# A nanobody against glutathione peroxidase from Pleistophoridae

Target, glutathione peroxidase: MARKVSDEFYALSAKDMNGNDYKFEKLRDNVVLIINSATKCGFATTTFENLVALAERYHDKNLKILLFPCSQFRNQELEDSEKVRKNIERYSKEFIVFEKVDVKGENAHPVFKFLIKHLKGTITDNVKWNFTKFLIDQNGIPTKRYGPMEPVNVDDPLIEDLLADN

Starting nanobody, numbered sequentially along the chain: QVQLVESGGGLVQAGGSLRLSCAASGFISYIIVLYWYRQAPGKEREWVAAIRRNSDKERYADSVKGRFTISRDNAKNTVYLQMNSLKPEDTAVYYCNVNARGSGDSIAQYWGQGTQVTVSA

A model of the two together, with the target as the first chain:
């Protein structure tokens, strides 16, 4: 069963900001953090600064940070994709930024359909707001969901343990 | 059908102690990690203590290290947070959070409703 989930994750792909397919097979052996983002959201600065701290703390470790811009929560993402990229890249060039996507509903991107399917909460677990974070271990197994008001700290026990022997 | 219920919160003077409990009702087959989080009004929710299934090593946020102790009683399916030397800045709603393997290889995340801790000067 864990192999089936792992195979499902690594079979995913998404278009990056240049329109090229990014195949998730490239993520093998990495801990992956996936975030739906919105430049104009009140959580944006704090979350991006938190993600910068993670990228710096685990530089040269196998951590990948994937950002999926999304307008579905009060239309708080910019329409101009180049401005979205520049705003995000101002924080770090290590972030992997994708084209704007839907994260809930019938037209939700396959990546987010996978995340909702495999990272369930107590009730129905659609993505509920901007800056939801999804942690995937180095074997492609979804491990934890962090809500918008829940930072992923550099000393997060789960992240430290997953990256301790990389 | 799994529910987490926190208890043990209340009002306490600075320097005092409280012991929080997180009791699970229902079956949880495989816990990956359990956290205690807290959230003060207008602040982000932050973890304060954690314990993993395959590690005896408890983890603590720097702000509570040396003052808080996480422990578990597997026979009672309960996790505790002993909070000593409490400070006004420890005032928050405290939540337990369990990340466990659910049915069908999915990871289930459970949250309790929270218990209020208020530390007066």
């Amino acid at each position: 069963m864990a192999r089936k989930v792992s195979d499902e994750f690594y079979a995913l792909s998404a278009k990056d900001m240049n329109g090229n397919d990014y195949k998730f097979e490239k993520l093998r052996d990495n801990v992956v953090l996936i975030i739906n983002s919105a430049t104009k959201c009140g959580f944006a600065t704090t979350t991006f600064e938190n993600l910068v701290a993670l990228a710096e703390r685990y530089h040269d470790k196998n951590l990948k940070i994937l950002l999926f811009p999304c307008s579905q929560f009060r239309n708080q993402e910019l329409e101009d994709s180049e401005k979205v990229r520049k705003n995000i890249e101002r924080y770090s060039k290590e972030f992997i930024v994708f084209e704007k996507v839907d994260v809930k509903g019938e037209n939700a991107h396959p990546v987010f359909k996978f995340l909702i399917k495999h990272l369930k909460g107590t009730i129905t677990d659609n993505v509920k707001w901007n800056f939801t974070k999804f942690l995937i271990d180095q074997n492609g197994i979804p491990t934890k969901r962090y809500g918008p008001m829940e930072p992923v700290n550099v000393d997060d026990p789960l992240i430290e343990d997953l990256l301790a022997d990389n | 059908q799994v529910q987490l219920v926190e208890s043990g919160g209340g009002l306490v003077q600075a320097g005092g102690s409280l012991r929080l409990s997180c009791a699970a009702s229902g079956f949880i087959s495989y816990i990956i990690v359990l956290y205690w989080y807290r959230q003060a009004p207008g602040k982000e929710r932050e973890w304060v203590a954690a314990i993993r299934r395959n590690s005896d090593k408890e983890r603590y946020a720097d702000s509570v290290k040396g003052r808080f102790t996480i422990s578990r009683d597997n026979a009672k399916n309960t996790v505790y947070l002993q909070m000593n030397s409490l400070k006004p800045e420890d005032t928050a709603v405290y939540y337990c959070n369990v990340n466990a393997r659910g049915s069908g290889d999915s990871i289930a995340q459970y949250w309790g409703q929270g218990t209020q801790v208020t530390v007066s000067a």

All structures and binding effects reported here were predicted by computation; none were measured.

## The surface around target Lys144

Round 1 introduced Asn99Ile into CDR3, and the variant was predicted to bind more tightly than the starting nanobody. Asn99 had only grazed target Thr143 and Lys144, whereas isoleucine packed against Lys144 and Leu158. A branched hydrocarbon probably suited the leucine and the nonpolar stem of the lysine better than a polar amide did. This variant became the current lead.

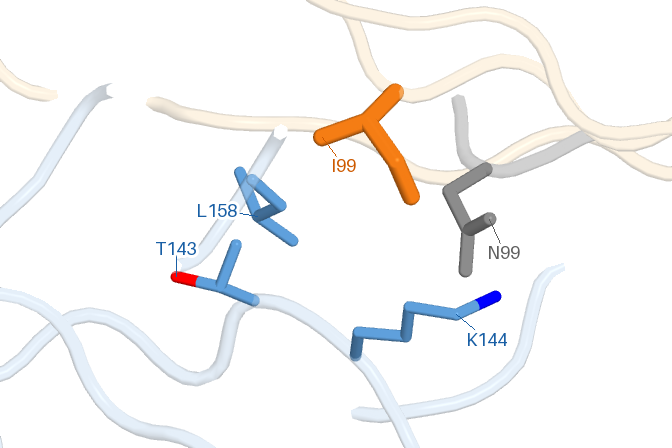
Asn99Ile beside target Thr143, Lys144 and Leu158, with the old side chain in gray, the new one in orange and target residues in blue. Only one of the repeated predictions is pictured each time, with dashes for its possible hydrogen bonds; the text follows the consensus of the predictions, so the two can differ.

In round 2, it seemed that Tyr35Leu in CDR1 left predicted affinity far lower. Tyr35 had rested against target Lys144 and Asp156 and formed a hydrogen bond to the latter. Leucine is shorter and has neither ring nor hydroxyl, which may explain why the variant could not be placed reliably on the target. Tyrosine was retained.

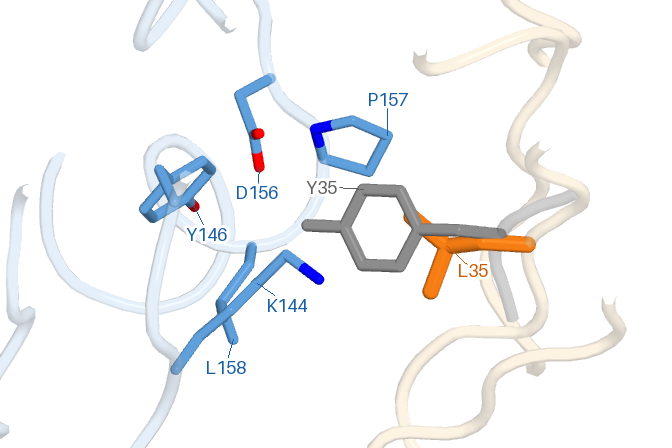
Tyr35Leu, laid onto the earlier pose, with target Lys144, Tyr146, Asp156, Pro157 and Leu158.

## The acidic helix and the surface near target Thr143

Round 3 modeled Arg52His in CDR2, which appeared to leave binding essentially unaffected. Arg52 had lain against target Pro157, Glu160 and Asp161 and formed a salt bridge with Asp165. Histidine kept the proline contact and hydrogen-bonded to Asp161, suggesting that the long, charged side chain was dispensable despite its acidic surroundings. The current lead was unchanged.

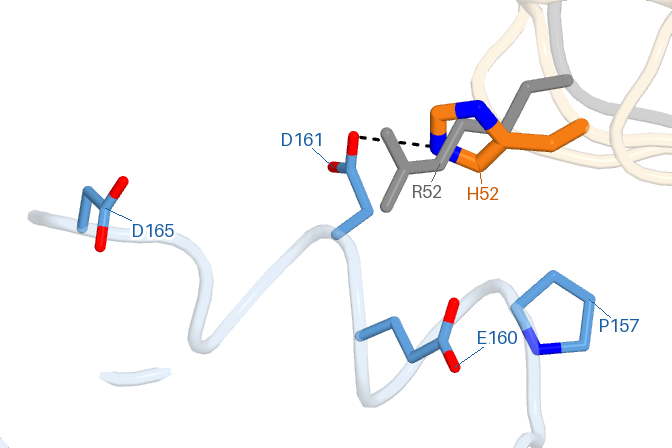
Arg52His with target Pro157, Glu160, Asp161 and Asp165.

With Ile107Thr in CDR3, in round 4, predicted binding stayed about level. Isoleucine had packed against target Thr143, while the smaller, more polar threonine only brushed Ile141, Pro142 and Thr143. Elsewhere, binder Arg52 gained a salt bridge with target Asp161. The isoleucine's packing may have been worth little, or its loss may have been offset. The replacement was not adopted.

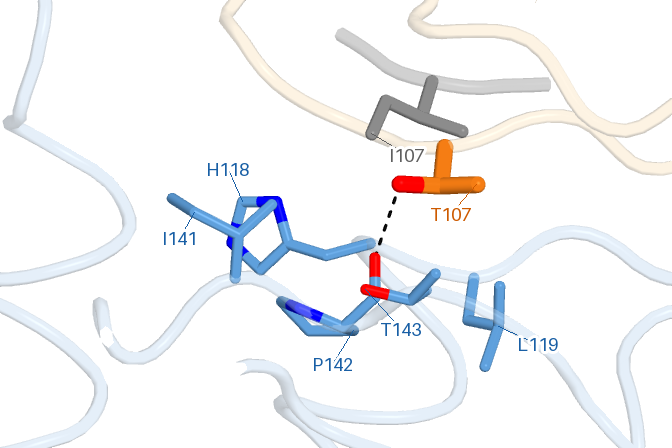
Ile107Thr near target Ile141, Pro142 and Thr143, with the old binder laid onto the new pose.

By the model's reckoning, the Arg52Asn variant of round 5 was a stronger binder than the current lead. Of the arginine's contacts, asparagine kept only that with target Pro157, and the nanobody shifted. Binder Ile32 reached target Leu158 and framework Glu44 engaged target Thr122 and Ile123, while binder Tyr35 lost its hydrogen bond to Asp156. Since histidine had made no clear difference, removing the charge was evidently not enough, and the still smaller asparagine may have allowed a better overall fit. Arg52Asn was carried forward.

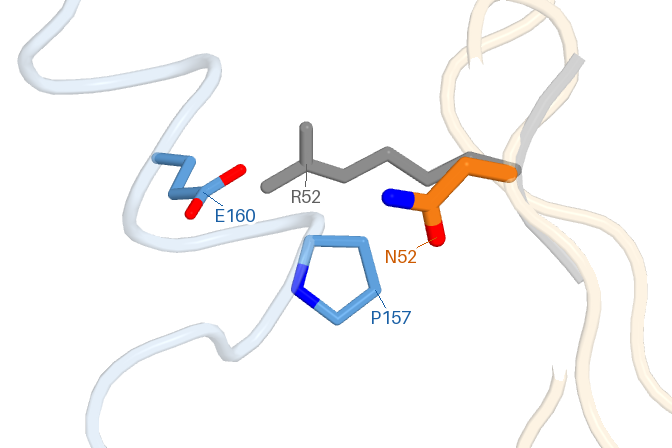
Arg52Asn near target Pro157 and Glu160, with the old binder laid onto the new pose.

## CDR3 and the adjoining CDR1 surface

Round 6 combined Asn97Lys+Arg101Asn in CDR3, and this variant was predicted to bind far more loosely. Asn97 had been in marginal contact with target Lys144, and Arg101 had formed a salt bridge with target Asp161. The variant had no dependable pose. Placing one lysine near another and removing a favorable charge pair were both plausible costs, but their shares could not be separated. Neither replacement was kept.

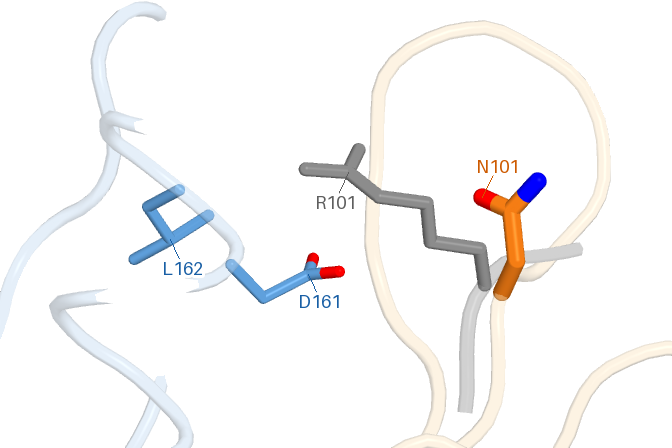
Arg101Asn, laid onto the earlier pose, with target Asp161 and Leu162.

In round 7, Arg101Tyr seemed to lower predicted affinity. The salt bridge with target Asp161 disappeared, and tyrosine found no lasting contact. The pose also moved, with binder Ile32 leaving target Leu158 and Asp161, although binder Tyr35 regained its hydrogen bond to Asp156. Both variants lacking Arg101 thus fared poorly, consistent with a need for positive charge near the target's acidic residues. Arginine stayed.

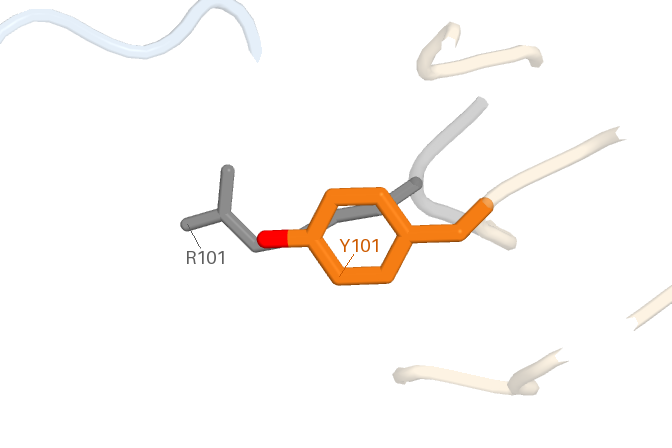
Arg101Tyr, with the old binder laid onto the new pose and no target residue close enough to be drawn.

Round 8 modeled Ala108Gly in CDR3, with little apparent effect on binding. Neither residue held a steady contact with the target. The nanobody shifted, gaining hydrogen bonds from Tyr35 to target Asp156 and from Asn97 to target Lys144, but losing its Ile32 contact with Leu158 and those of Glu44 with Thr122 and Ile123. These changes may have roughly canceled, and alanine was retained.

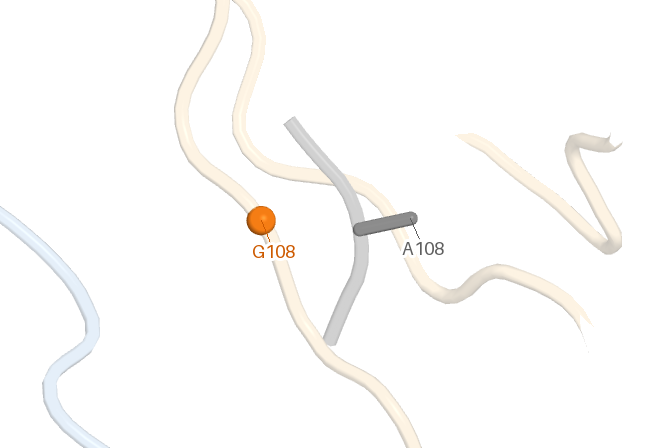
Ala108Gly, with no target residue close enough to be drawn.

With Val33Ala+Gln109Glu, in round 9, predicted binding went up. In CDR1, Val33 had packed against target Pro157, and the smaller alanine met both Pro157 and Leu158. In CDR3, Gln109 had scarcely reached target Thr143, whereas glutamate lay against Lys144, formed a salt bridge with it and hydrogen-bonded to the backbone of Arg145. The pose shifted, bringing binder Tyr35 against target Asp156 and Pro157 and restoring its hydrogen bond to Asp156. Closer approach and complementary charge could each have helped, but neither replacement was tested alone. Both entered the current lead.

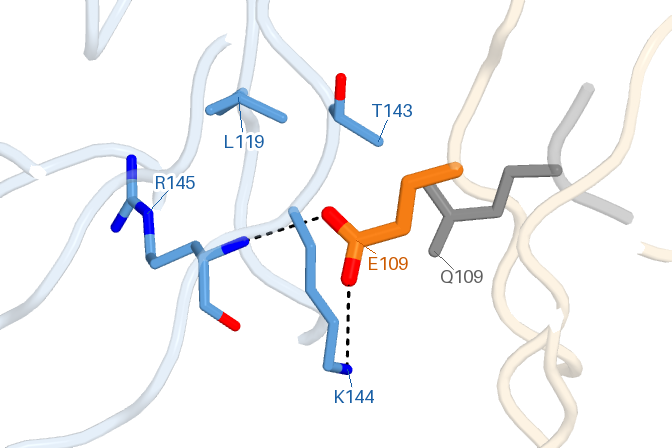
Gln109Glu with target Leu119, Thr143, Lys144 and Arg145.

## The region of target Asp155 to Leu162 and the CDR1 loop

By the model's reckoning, Arg59Phe in CDR2 gave a weaker binder in round 10. Arg59 had formed a salt bridge with target Asp155. Phenylalanine packed against Asp155 and Pro157 but could not pair with the charge, and binder Lys57 came close to the similarly charged target Arg57. The added packing apparently did not repay these electrostatic costs, and the replacement was dropped.

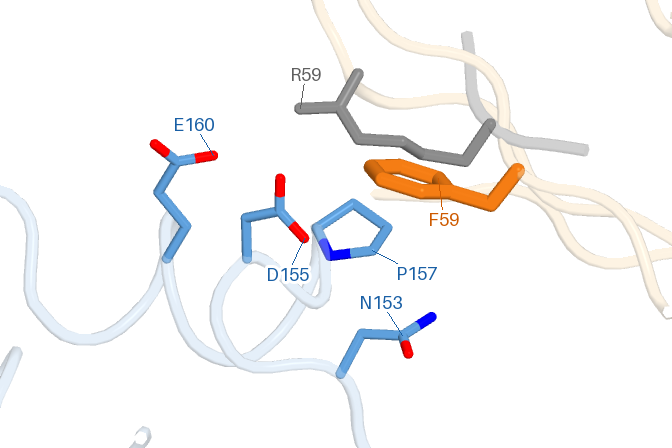
Arg59Phe with target Asn153, Asp155, Pro157 and Glu160.

The Ser29Phe variant of round 11, altered in CDR1, was predicted to bind far more loosely. Neither side chain made a persistent target contact. Binder Tyr35 lost its packing against target Asp156, and Trp47 against Glu150, while Arg59 gained a salt bridge with Glu160. These changes did not account for so large an effect, though the bulky ring may have disturbed the loop. Serine was kept.

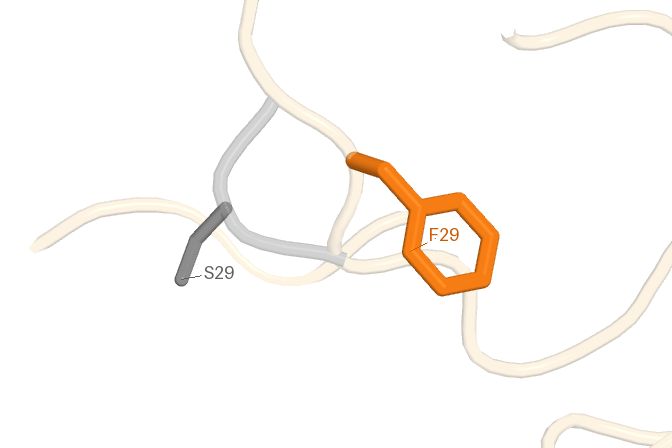
Ser29Phe, with the old binder laid onto the new pose and no target residue close enough to be drawn.

In round 12, the neighboring replacement Tyr30Arg seemed to leave predicted affinity lower. This position also lacked steady target contact before and after. Binder Ile32 gained packing against target Leu158, but Tyr35 lost its packing against Asp156, as did Glu109 against Lys144. The effect was presumably indirect, perhaps through the shape of CDR1, and the current lead stood.

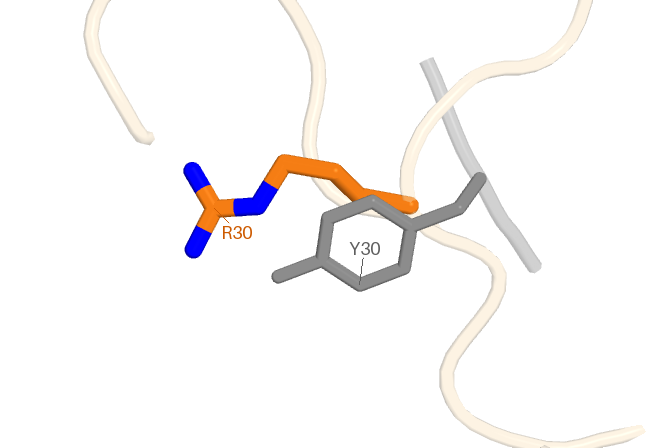
Tyr30Arg, with no target residue close enough to be drawn.

Round 13 modeled Ile32Met in CDR1, and binding appeared about the same. Isoleucine had packed against target Asp161, and the longer, flexible methionine also reached Leu158 and Leu162. Elsewhere, binder Tyr35, Ile107 and Trp111 lost packing against target Asp156, Thr143 and Thr122, respectively, which may have offset the extra hydrophobic contact. Isoleucine remained.

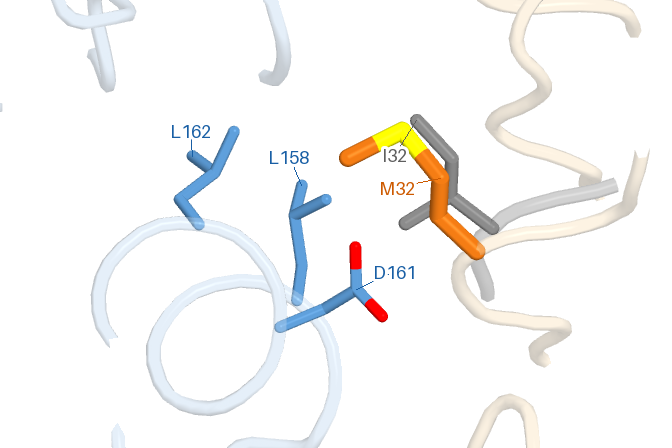
Ile32Met with target Leu158, Asp161 and Leu162.

With Tyr35Trp, in round 14, predicted binding fell steeply. In the current lead, this CDR1 tyrosine lay against target Lys144, Asp156 and Pro157, with hydrogen bonds to Asp156 and the backbone of Leu158. The tryptophan variant yielded no trustworthy pose and was discarded. Since both a smaller aliphatic residue and a larger aromatic one had fared so poorly, the site probably required tyrosine's particular combination of size and hydroxyl group.

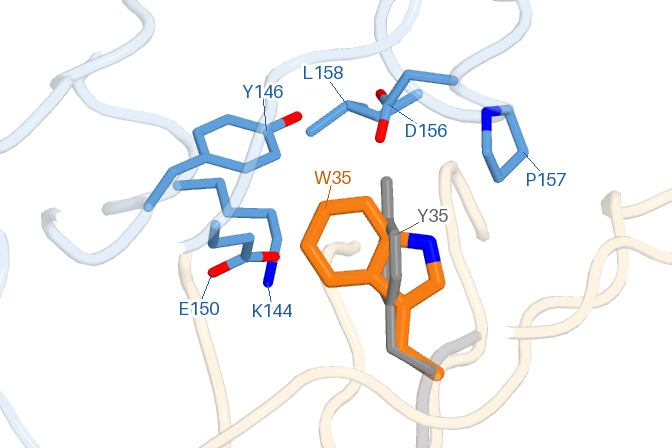
Tyr35Trp, laid onto the earlier pose, with target Lys144, Tyr146, Glu150, Asp156, Pro157 and Leu158.

## The strand edge at target Pro142 and the CDR1 surface

By the model's reckoning, the Ile107Gly variant of round 15 was a stronger binder than the current lead. The CDR3 isoleucine had packed against target Asp137 and Thr143, whereas glycine only skimmed His118, Ile141 and Pro142. However, neighboring binder Ala108 now packed against Thr143 and formed a backbone-to-backbone hydrogen bond with Pro142. Removing the side chain may have let the loop settle against the strand edge in a way that isoleucine and threonine, both branched next to the backbone, did not. The replacement was carried forward.

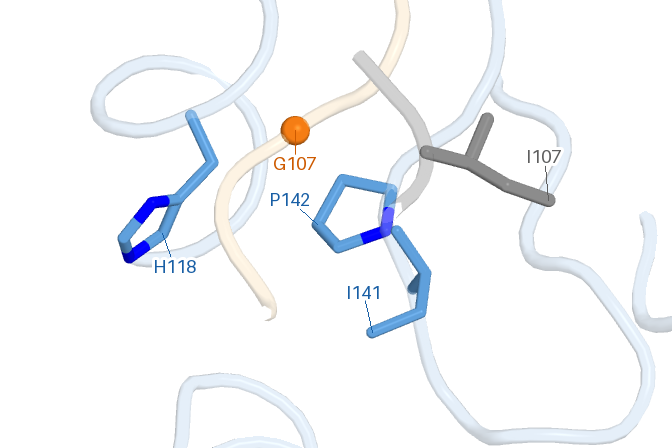
Ile107Gly near target His118, Ile141 and Pro142, with the old binder laid onto the new pose.

Round 16 introduced Leu34Ala into CDR1, and the variant was predicted to bind more loosely. Neither residue touched the target consistently, yet binder Ala108 lost its hydrogen bond to target Pro142 and its packing against Thr143. This position usually points into a nanobody's core, so shortening it may have loosened the support for the binding loops. Leucine was retained.

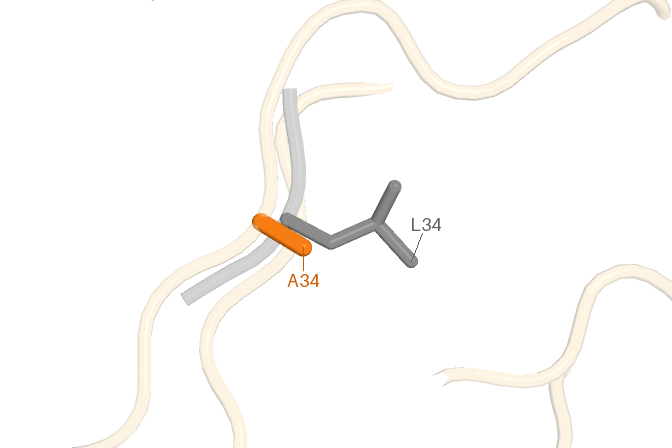
Leu34Ala, with no target residue close enough to be drawn.

## Preferences of the target surface

The best design was that of round 15, carrying Val33Ala+Arg52Asn+Asn99Ile+Ile107Gly+Gln109Glu. It was predicted to bind far better than the starting nanobody, with a confidently modeled interface.

Its sequence was: QVQLVESGGGLVQAGGSLRLSCAASGFISYIIALYWYRQAPGKEREWVAAINRNSDKERYADSVKGRFTISRDNAKNTVYLQMNSLKPEDTAVYYCNVIARGSGDSGAEYWGQGTQVTVSA

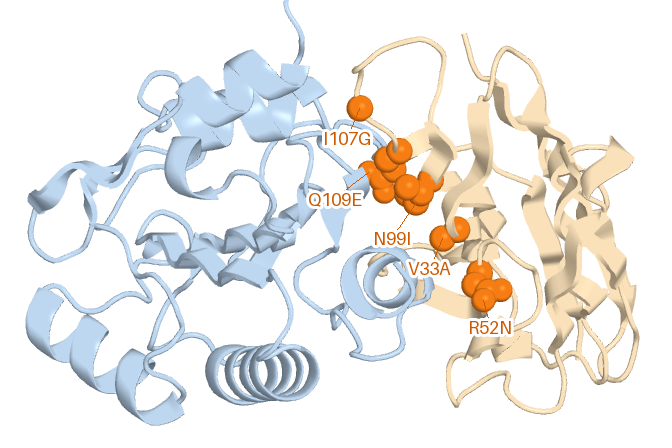
The whole final complex, with the target in pale blue, the binder in pale orange and the side chains that differ from the start as orange spheres.

The modeled interface centered on target Lys144 and the stretch from Asp155 to Asp161. There the predictions favored tyrosine at binder position 35, for both packing and hydrogen bonding, and a hydrophobic residue at 99 against Lys144 and Leu158. Glutamate at 109, paired with Lys144, and alanine at 33, against Leu158, were favored as a pair. Binder Tyr37 and Asn97 also hydrogen-bonded to Lys144, although neither was varied alone.

Around this center, the predictions favored arginine at binder positions 59 and 101, which in the best design paired with target Asp155 and Asp137, respectively. Positive charge was not uniformly useful, however, since a small, neutral asparagine was preferred at 52. At 107 they favored glycine, which probably let the neighboring backbone reach target Pro142.

The predictions argued against leucine or tryptophan at binder position 35, aromatic residues in place of Arg59 or Arg101, and the combination Asn97Lys+Arg101Asn. They also disfavored Ser29Phe, Tyr30Arg and Leu34Ala, suggesting that CDR1 residues with no steady target contact were still worth preserving.